Substitutions in a minibinder against a bacterial nuclease-associated modular DNA-binding 1 domain-containing protein

The target surface covered by the starting design comprised a group of strands, a helical patch bearing aromatic and acidic side chains, and a stretch nearer the C terminus. The binder was a helical protein of 89 residues. All structures and binding effects described here were predicted by computation, and none was measured.

Target sequence: MQMQLPIFPNTTRLINSSVGIFEKDDLVYYLHNGSPIHCHDKNDLNSYRYITADLVVSGLCRPSEIAKTFGVSNRNIQRYAKALREKGASWFFSREENRGRAHKITDDVLKDAQQMIDDFYSVRDVARLLSVTEGALRYHIKKGNIKKKWKL

Starting binder sequence: MDAFEELLELGRAVYPDVSKSGLRRGFIKIVQYSMLNRVSTRELLRRAERAYEERGEEALRRVFEAILRSVPDSPAEVYAEVERRRRER

In silico complex, binder last:
Amino acid sequence: MQMQLPIFPNTTRLINSSVGIFEKDDLVYYLHNGSPIHCHDKNDLNSYRYITADLVVSGLCRPSEIAKTFGVSNRNIQRYAKALREKGASWFFSREENRGRAHKITDDVLKDAQQMIDDFYSVRDVARLLSVTEGALRYHIKKGNIKKKWKL
Amino acid sequence: MDAFEELLELGRAVYPDVSKSGLRRGFIKIVQYSMLNRVSTRELLRRAERAYEERGEEALRRVFEAILRSVPDSPAEVYAEVERRRRER
Repeated sequence: MQMQLPIFPNTTRLINSSVGIFEKDDLVYYLHNGSPIHCHDKNDLNSYRYITADLVVSGLCRPSEIAKTFGVSNRNIQRYAKALREKGASWFFSREENRGRAHKITDDVLKDAQQMIDDFYSVRDVARLLSVTEGALRYHIKKGNIKKKWKL
Repeated sequence: MDAFEELLELGRAVYPDVSKSGLRRGFIKIVQYSMLNRVSTRELLRRAERAYEERGEEALRRVFEAILRSVPDSPAEVYAEVERRRRER
């Protein structure tokens, strides 16, 4: 399967009369009548694929409107929509991103992870940037070795 | 987007140690909460504003913490839960 990289506009662009998109601070926002209905990190292509499929399956967008907006193939958008209908959200998320990452977290990495969590980085982004697995980070959060602000 | 930006401004009072970009990152969960519960960001703003006006910053913080705590950490879990709720409705 050939993957095409979408282009996310820096100013609000309409996919159609009711759905818009823009990117700000590495986050991509999808708007329905001006209100955000989806958001993902621009490097989170799995969420991008799921969201574009969901826009088609929900009837908010046609595949051609999405393809034109992002500069990607209509065939790929149709394939994502088909995958969502037949296989659900799980098809869009794989474990390949853990390959080559550490399952053991050192004390120095724990300190760096805590600082990033304090600034509301997602566990996924912390794992990616520090080259550790999400499972390892979630274990430490569960144990209380990494604390989230909203869990006191 | 106007309601969401106002929620971010309220969030700056509750989370003053978080950078502007960090707050925007963390508040993705508000959009996910809106999707999971089919409640608009404007309604969430009204709830946050009411809490702040009636009971101050601590109540506002509790509103944000309730939202943030209720949303799964990973997009995969969020979307799976959205699909599950759609089928059960």

Binder helix 2 lay against the target's strands around Leu27 and Pro36 to Cys39, and helix 5 met the target's Tyr50, Asp54 and Phe93. The binder loop before helix 2 reached the target's Asp119 and Phe120. Each mutant was compared with the parent, meaning the best design up to that point.

(1) R61A was predicted to bind worse and was not retained. Binder Arg61, in helix 4, had no persistent contact with the target, yet the alanine mutant could not be placed reliably. The parent's contacts did not explain the loss.

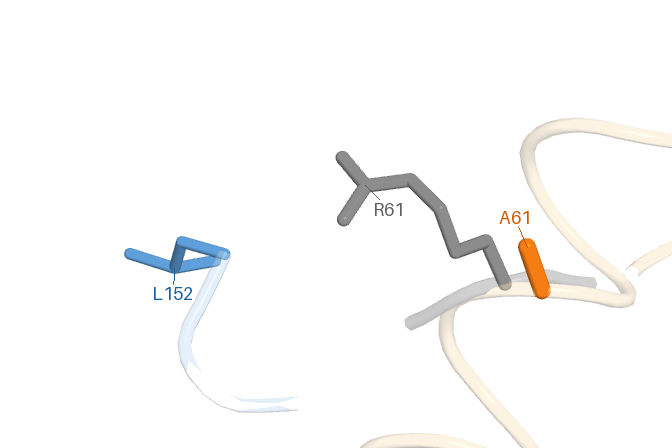
R61A near target Leu152, with the old side chain in gray, the new one in orange and target residues in blue. In every panel, a dashed line is a polar contact in that particular model; a bond that most other predictions lack is treated as absent in the text.

(2) V18Y/R25Y came out behind in the prediction and was dropped. The binder's loop residue Val18 had packed against target Asp119, Phe120 and Lys149. Binder Arg25, in helix 2, had formed a salt bridge and a backbone hydrogen bond with target Asp119 and rested on Tyr121. The mutant had no dependable binding mode. Either crowding at position 18 or the missing charge at 25 could have been responsible.

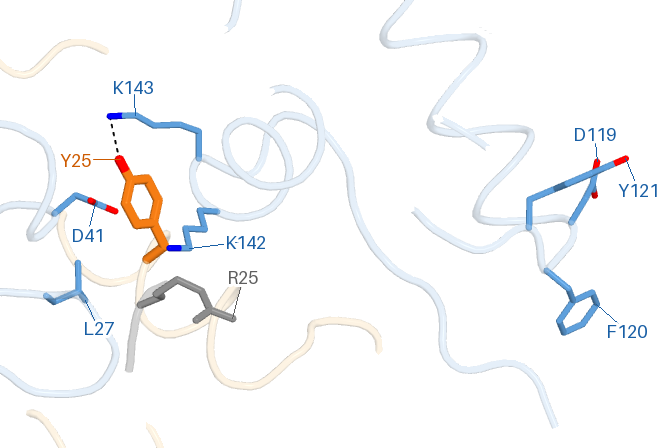
R25Y with target Asp119, Phe120 and Tyr121.

(3) M35A gave a predicted gain and became the parent. In binder helix 2, Met35 had lain against target His38, whereas alanine only grazed Ile37. Binder Tyr79 also lost its contact with target Ser47. The contacts offered no clear reason for the gain, although a smaller side chain may have let the helix settle more easily against the strand.

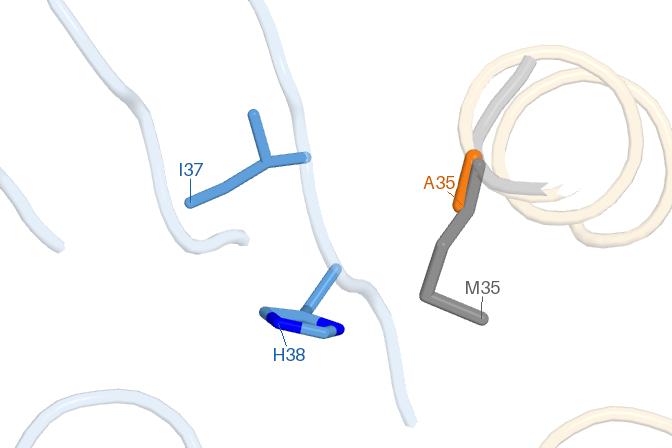
M35A with target Ile37 and His38.

(4) The predicted effect of S34A was negative, and the parent was kept. Neither serine nor alanine at this position in binder helix 2 made a lasting contact with the target. The binder shifted on the surface, but no direct interaction at position 34 accounted for the result.

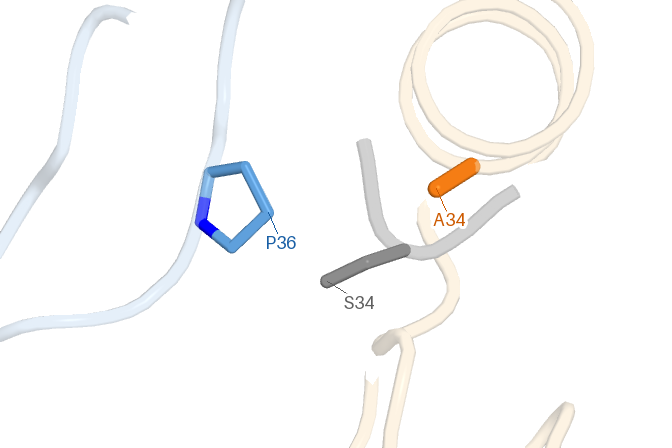
S34A near target Pro36.

(5) Y79T produced a large predicted loss and was rejected. Binder Tyr79, in helix 5, had packed against target Tyr50, Ile51 and Phe93, and with threonine the binder's position became uncertain. A short, branched side chain probably could not fill the space that the aromatic ring had occupied among these hydrophobic groups.

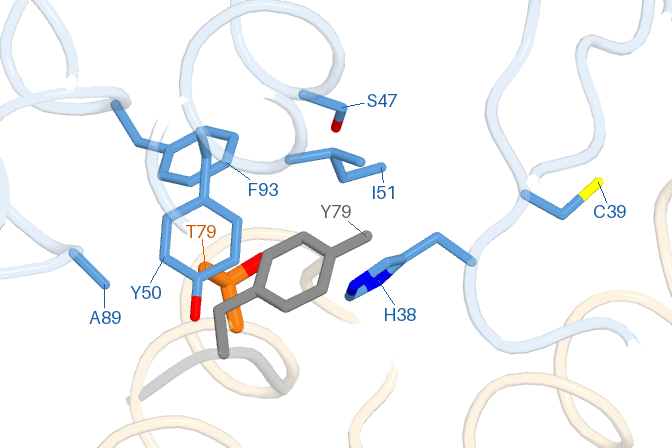
Y79T, with the mutant laid onto the parent's pose, among target Tyr50, Ile51 and Phe93.

(6) R86W was predicted to be very harmful and was discarded. Binder Arg86, farther along helix 5, had formed a salt bridge with target Asp54. The tryptophan mutant yielded no credible complex, plausibly because a bulky, neutral ring could not replace the charge pair.

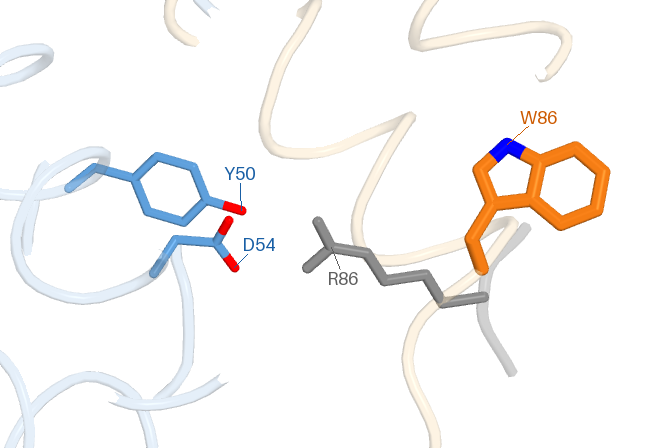
R86W with target Tyr50 and Asp54.

(7) R24M came out far behind in the prediction, so arginine stayed. In binder helix 2, Arg24 had packed against target Lys24, Asp25 and Leu27 and formed a salt bridge with Asp25. Methionine removed the like-charge pairing with target Lys24, but the mutant found no well-defined placement. The salt bridge was apparently worth more than relief from that repulsion.

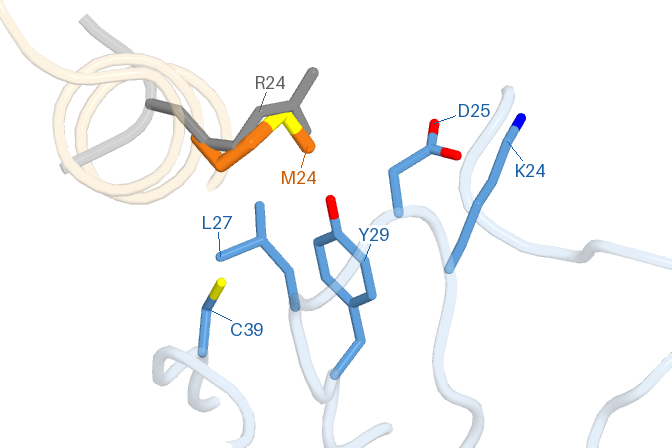
R24M with target Lys24, Asp25 and Leu27.

(8) S21R was predicted to bind better and was carried forward. Binder Ser21, early in helix 2, had made no stable target contact, while arginine formed a salt bridge with target Asp26. The binder moved, and its Val18 gained packing against target Met116. A long, positive side chain probably reached acidic groups that serine could not.

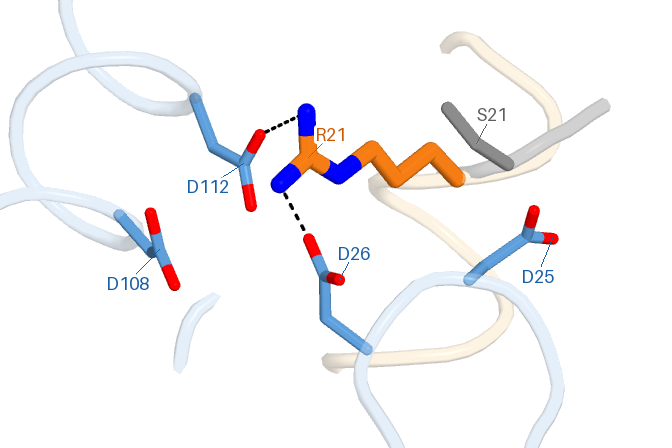
S21R with target Asp25, Asp26, Asp108 and Asp112.

(9) For F4E/Y15F the predicted effect was negative, and neither substitution was kept. Binder Phe4, in helix 1, had packed against target Tyr29 and Pro36; glutamate still touched Tyr29 and hydrogen-bonded to it, but left Pro36. In the binder loop, Tyr15 had brushed target Tyr121 and Arg128, and phenylalanine held no regular contact. As the binder shifted, its Met1 left target Phe22, Tyr29 and Leu31, while its Ser19, Arg25 and Ile28 gained contacts. Reduced hydrophobic packing on the strands may have contributed, but the substitutions were not tested separately.

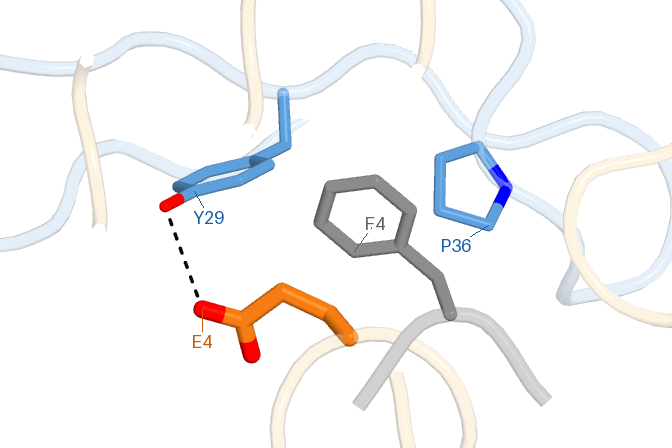
F4E with target Tyr29 and Pro36.

(10) R21K/E77G resulted in a predicted loss and was set aside. Binder Lys21 preserved the salt bridge with target Asp26 and added packing against Asp25. Position 77, in binder helix 5, had no consistent target contact as glutamate or glycine. The binder shifted, gaining contacts with target Cys39, Tyr121 and Leu152 while its Val18 left target Met116. Lysine may have been an imperfect substitute for arginine, or glycine may have loosened the helix.

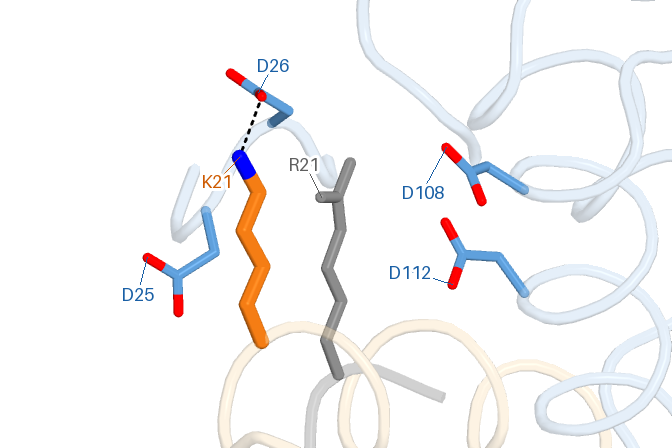
R21K with target Asp25, Asp26, Asp108 and Asp112.

(11) R21M was predicted to bind far worse, and the parent stood. Methionine could not reproduce the salt bridge from binder Arg21 to target Asp26, and the complex was no longer modelled with confidence. Because uncharged serine had been tolerated earlier, a long, nonpolar side chain near acidic groups may have added to the cost of losing the charge.

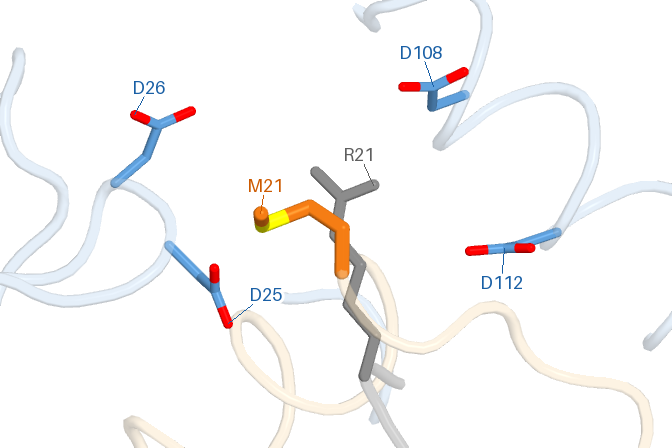
R21M with target Asp25, Asp26, Asp108 and Asp112.

(12) G11F/D17N came out ahead in the prediction and replaced the parent. Binder Gly11, in helix 1, had no sustained target contact, and phenylalanine just reached target Leu129. In the binder loop, Asp17 had packed against target Tyr121, whereas asparagine lay against Asp119. Binder Ser19 gained target Asp112, and binder Arg21 gained target Val109 and Leu130. Meanwhile, binder Met1 left target Tyr29 and Pro36, and binder Val18 left target Met116. Removing a negative charge near an aspartate may have helped, as may replacing a helical glycine, but neither substitution was isolated.

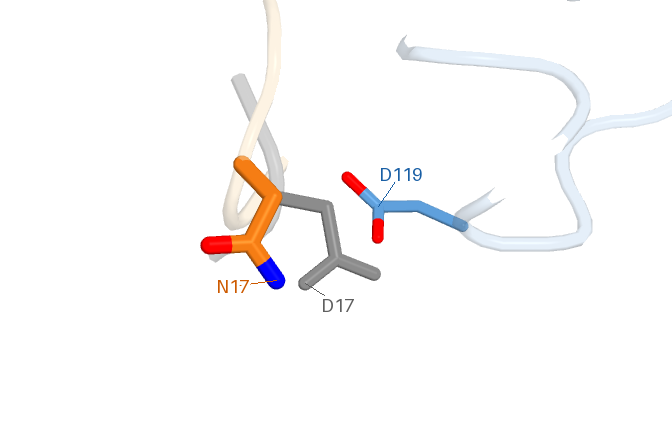
D17N beside target Asp119, with the old binder laid onto the new pose.

(13) M1T/F4P was predicted to be helpful and was adopted. Binder Met1 had packed against target Phe22 and Leu31 and made a backbone hydrogen bond with Gly34, none of which threonine maintained. Binder Pro4 kept the contact of Phe4 with target Pro36 but lost Tyr29. Elsewhere, binder Phe11 and Val18 packed against target Leu129, and binder Arg21 hydrogen-bonded to the backbone of target Asp108. Binder Val18 left target Tyr121, and binder Tyr79 left target Ile51. Releasing the N terminus may have allowed a better fit around target Leu129, although the gain could be assigned only to the pair.

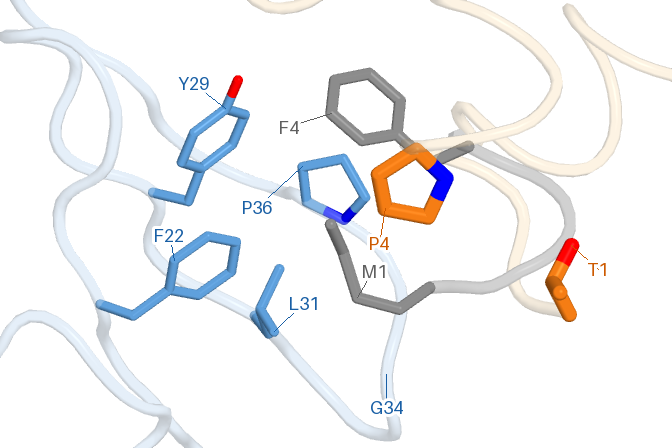
M1T/F4P with target Phe22, Tyr29, Leu31, Gly34 and Pro36.

(14) R21Y/L68Y had a strongly negative predicted effect and was not kept. By this stage binder Arg21 formed a salt bridge with target Asp112, hydrogen-bonded to the Asp108 backbone and packed against both, as well as Val109 and Leu130. Binder Leu68, in helix 4, only skimmed target Leu129. No trustworthy arrangement emerged for the mutant. A large, neutral residue at 21 probably suited the acidic site poorly, as with methionine, but Tyr68 may also have interfered.

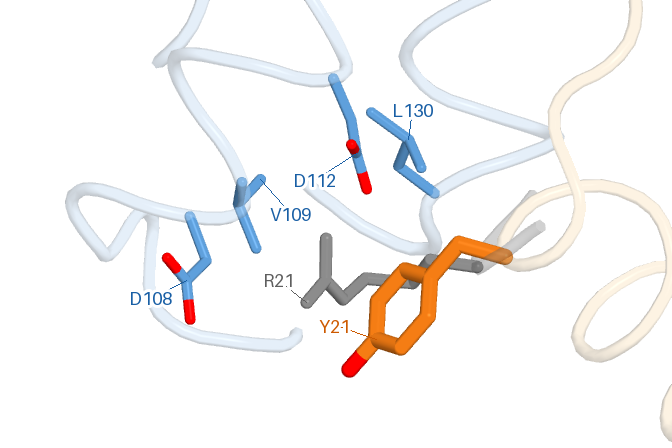
R21Y, with the mutant laid onto the parent's pose, among target Asp108, Val109, Asp112 and Leu130.

(15) V31S/R69D led to a large predicted loss and was rejected. Binder Val31, in helix 2, had packed against target Pro36, Ile37, His38 and Cys39. Binder Arg69, in helix 4, had rested against the similarly charged target Arg128. Although aspartate offered a complementary charge, the mutant could not be positioned with any certainty. Loss of the valine's hydrophobic packing was a plausible cause, though it was not tested alone.

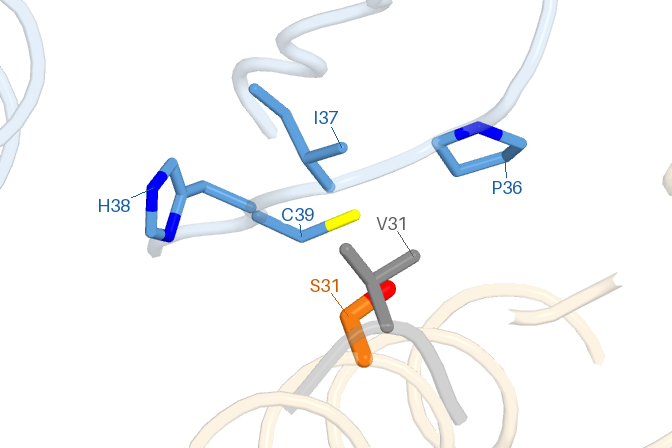
V31S with target Pro36, Ile37, His38 and Cys39.

(16) I28L fell far behind the parent in the prediction and was dropped. Binder Ile28, in helix 2, had packed against target Leu27, Cys39, His40 and Asp41, of which leucine retained only Cys39. Binder Val18 also lost target Leu129, and binder Arg21 lost its contacts with target Asp108. Since the two side chains are isomers, the site appeared to depend on the position of the branch as well as on hydrophobicity.

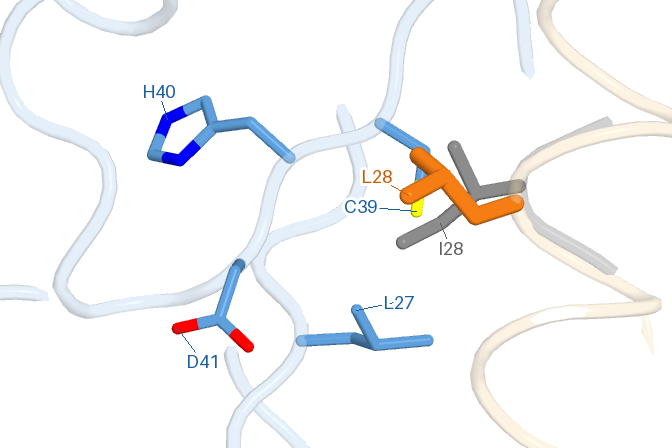
I28L with target Leu27, Cys39, His40 and Asp41.

(17) A76K/E83T was predicted to bind much worse and was not retained. In binder helix 5, Ala76 had fitted against target Phe93, Glu97 and Asn98, while lysine touched only Phe93. Binder Glu83 had packed against target Gly88 and Ala89 and hydrogen-bonded to the Ala89 backbone; threonine bonded to target Tyr50 instead. Binder Arg21 also lost its hold on target Asp108 and its packing against Asp112. Either the larger residue at 76 or the shorter one at 83 could have unsettled the fit.

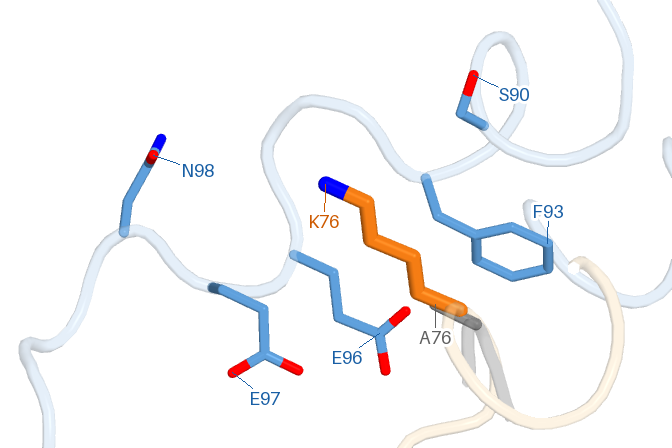
A76K with target Phe93, Glu97 and Asn98.

The best design was mutant 13, which carried M1T/F4P/G11F/D17N/S21R/M35A. It was predicted to bind far better than the starting design, and its interface was modelled with confidence.

Final binder sequence: TDAPEELLELFRAVYPNVSKRGLRRGFIKIVQYSALNRVSTRELLRRAERAYEERGEEALRRVFEAILRSVPDSPAEVYAEVERRRRER

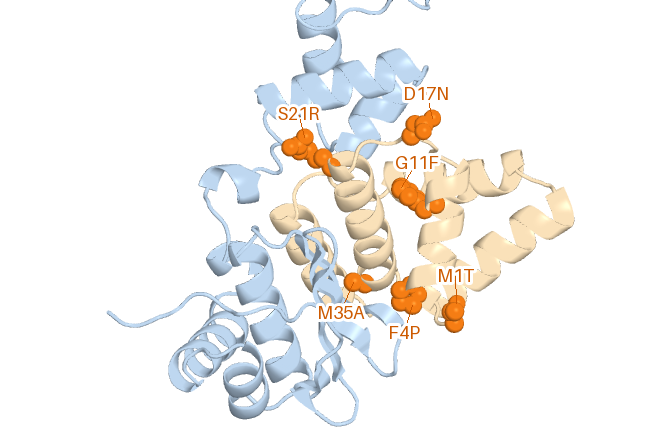
The whole final complex, with the target in pale blue, the binder in pale orange and side chains that differ from the start as orange spheres.

Overall, the predictions favored closely fitted hydrophobic side chains flanked by arginines. On the target's strands, they favored binder Ile28 against Leu27 and Cys39 to Asp41, a small residue at binder position 35 and, on less direct evidence, binder Val31 over Pro36 to Cys39. In helix 5, they favored an aromatic ring at binder position 79 against target Tyr50 and Phe93. The best design also placed binder Phe11, Tyr15 and Val18 around target Leu129, and kept binder Ala76 and Glu83 close to target Phe93 and Ala89, respectively.

The preferred charge pairs in the final model joined binder Arg21, Arg24 and Arg86 to target Asp112, Asp41 and Asp54, respectively. Binder Arg61, initially without a partner, paired with target Asp125. The predictions argued against large neutral residues at binder positions 21, 24 and 86, a short side chain at 79, leucine at 28 and alanine at 34 or 61. They did not favor preserving every contact, since designs that gave up those of binder Met1 and Met35 came out ahead.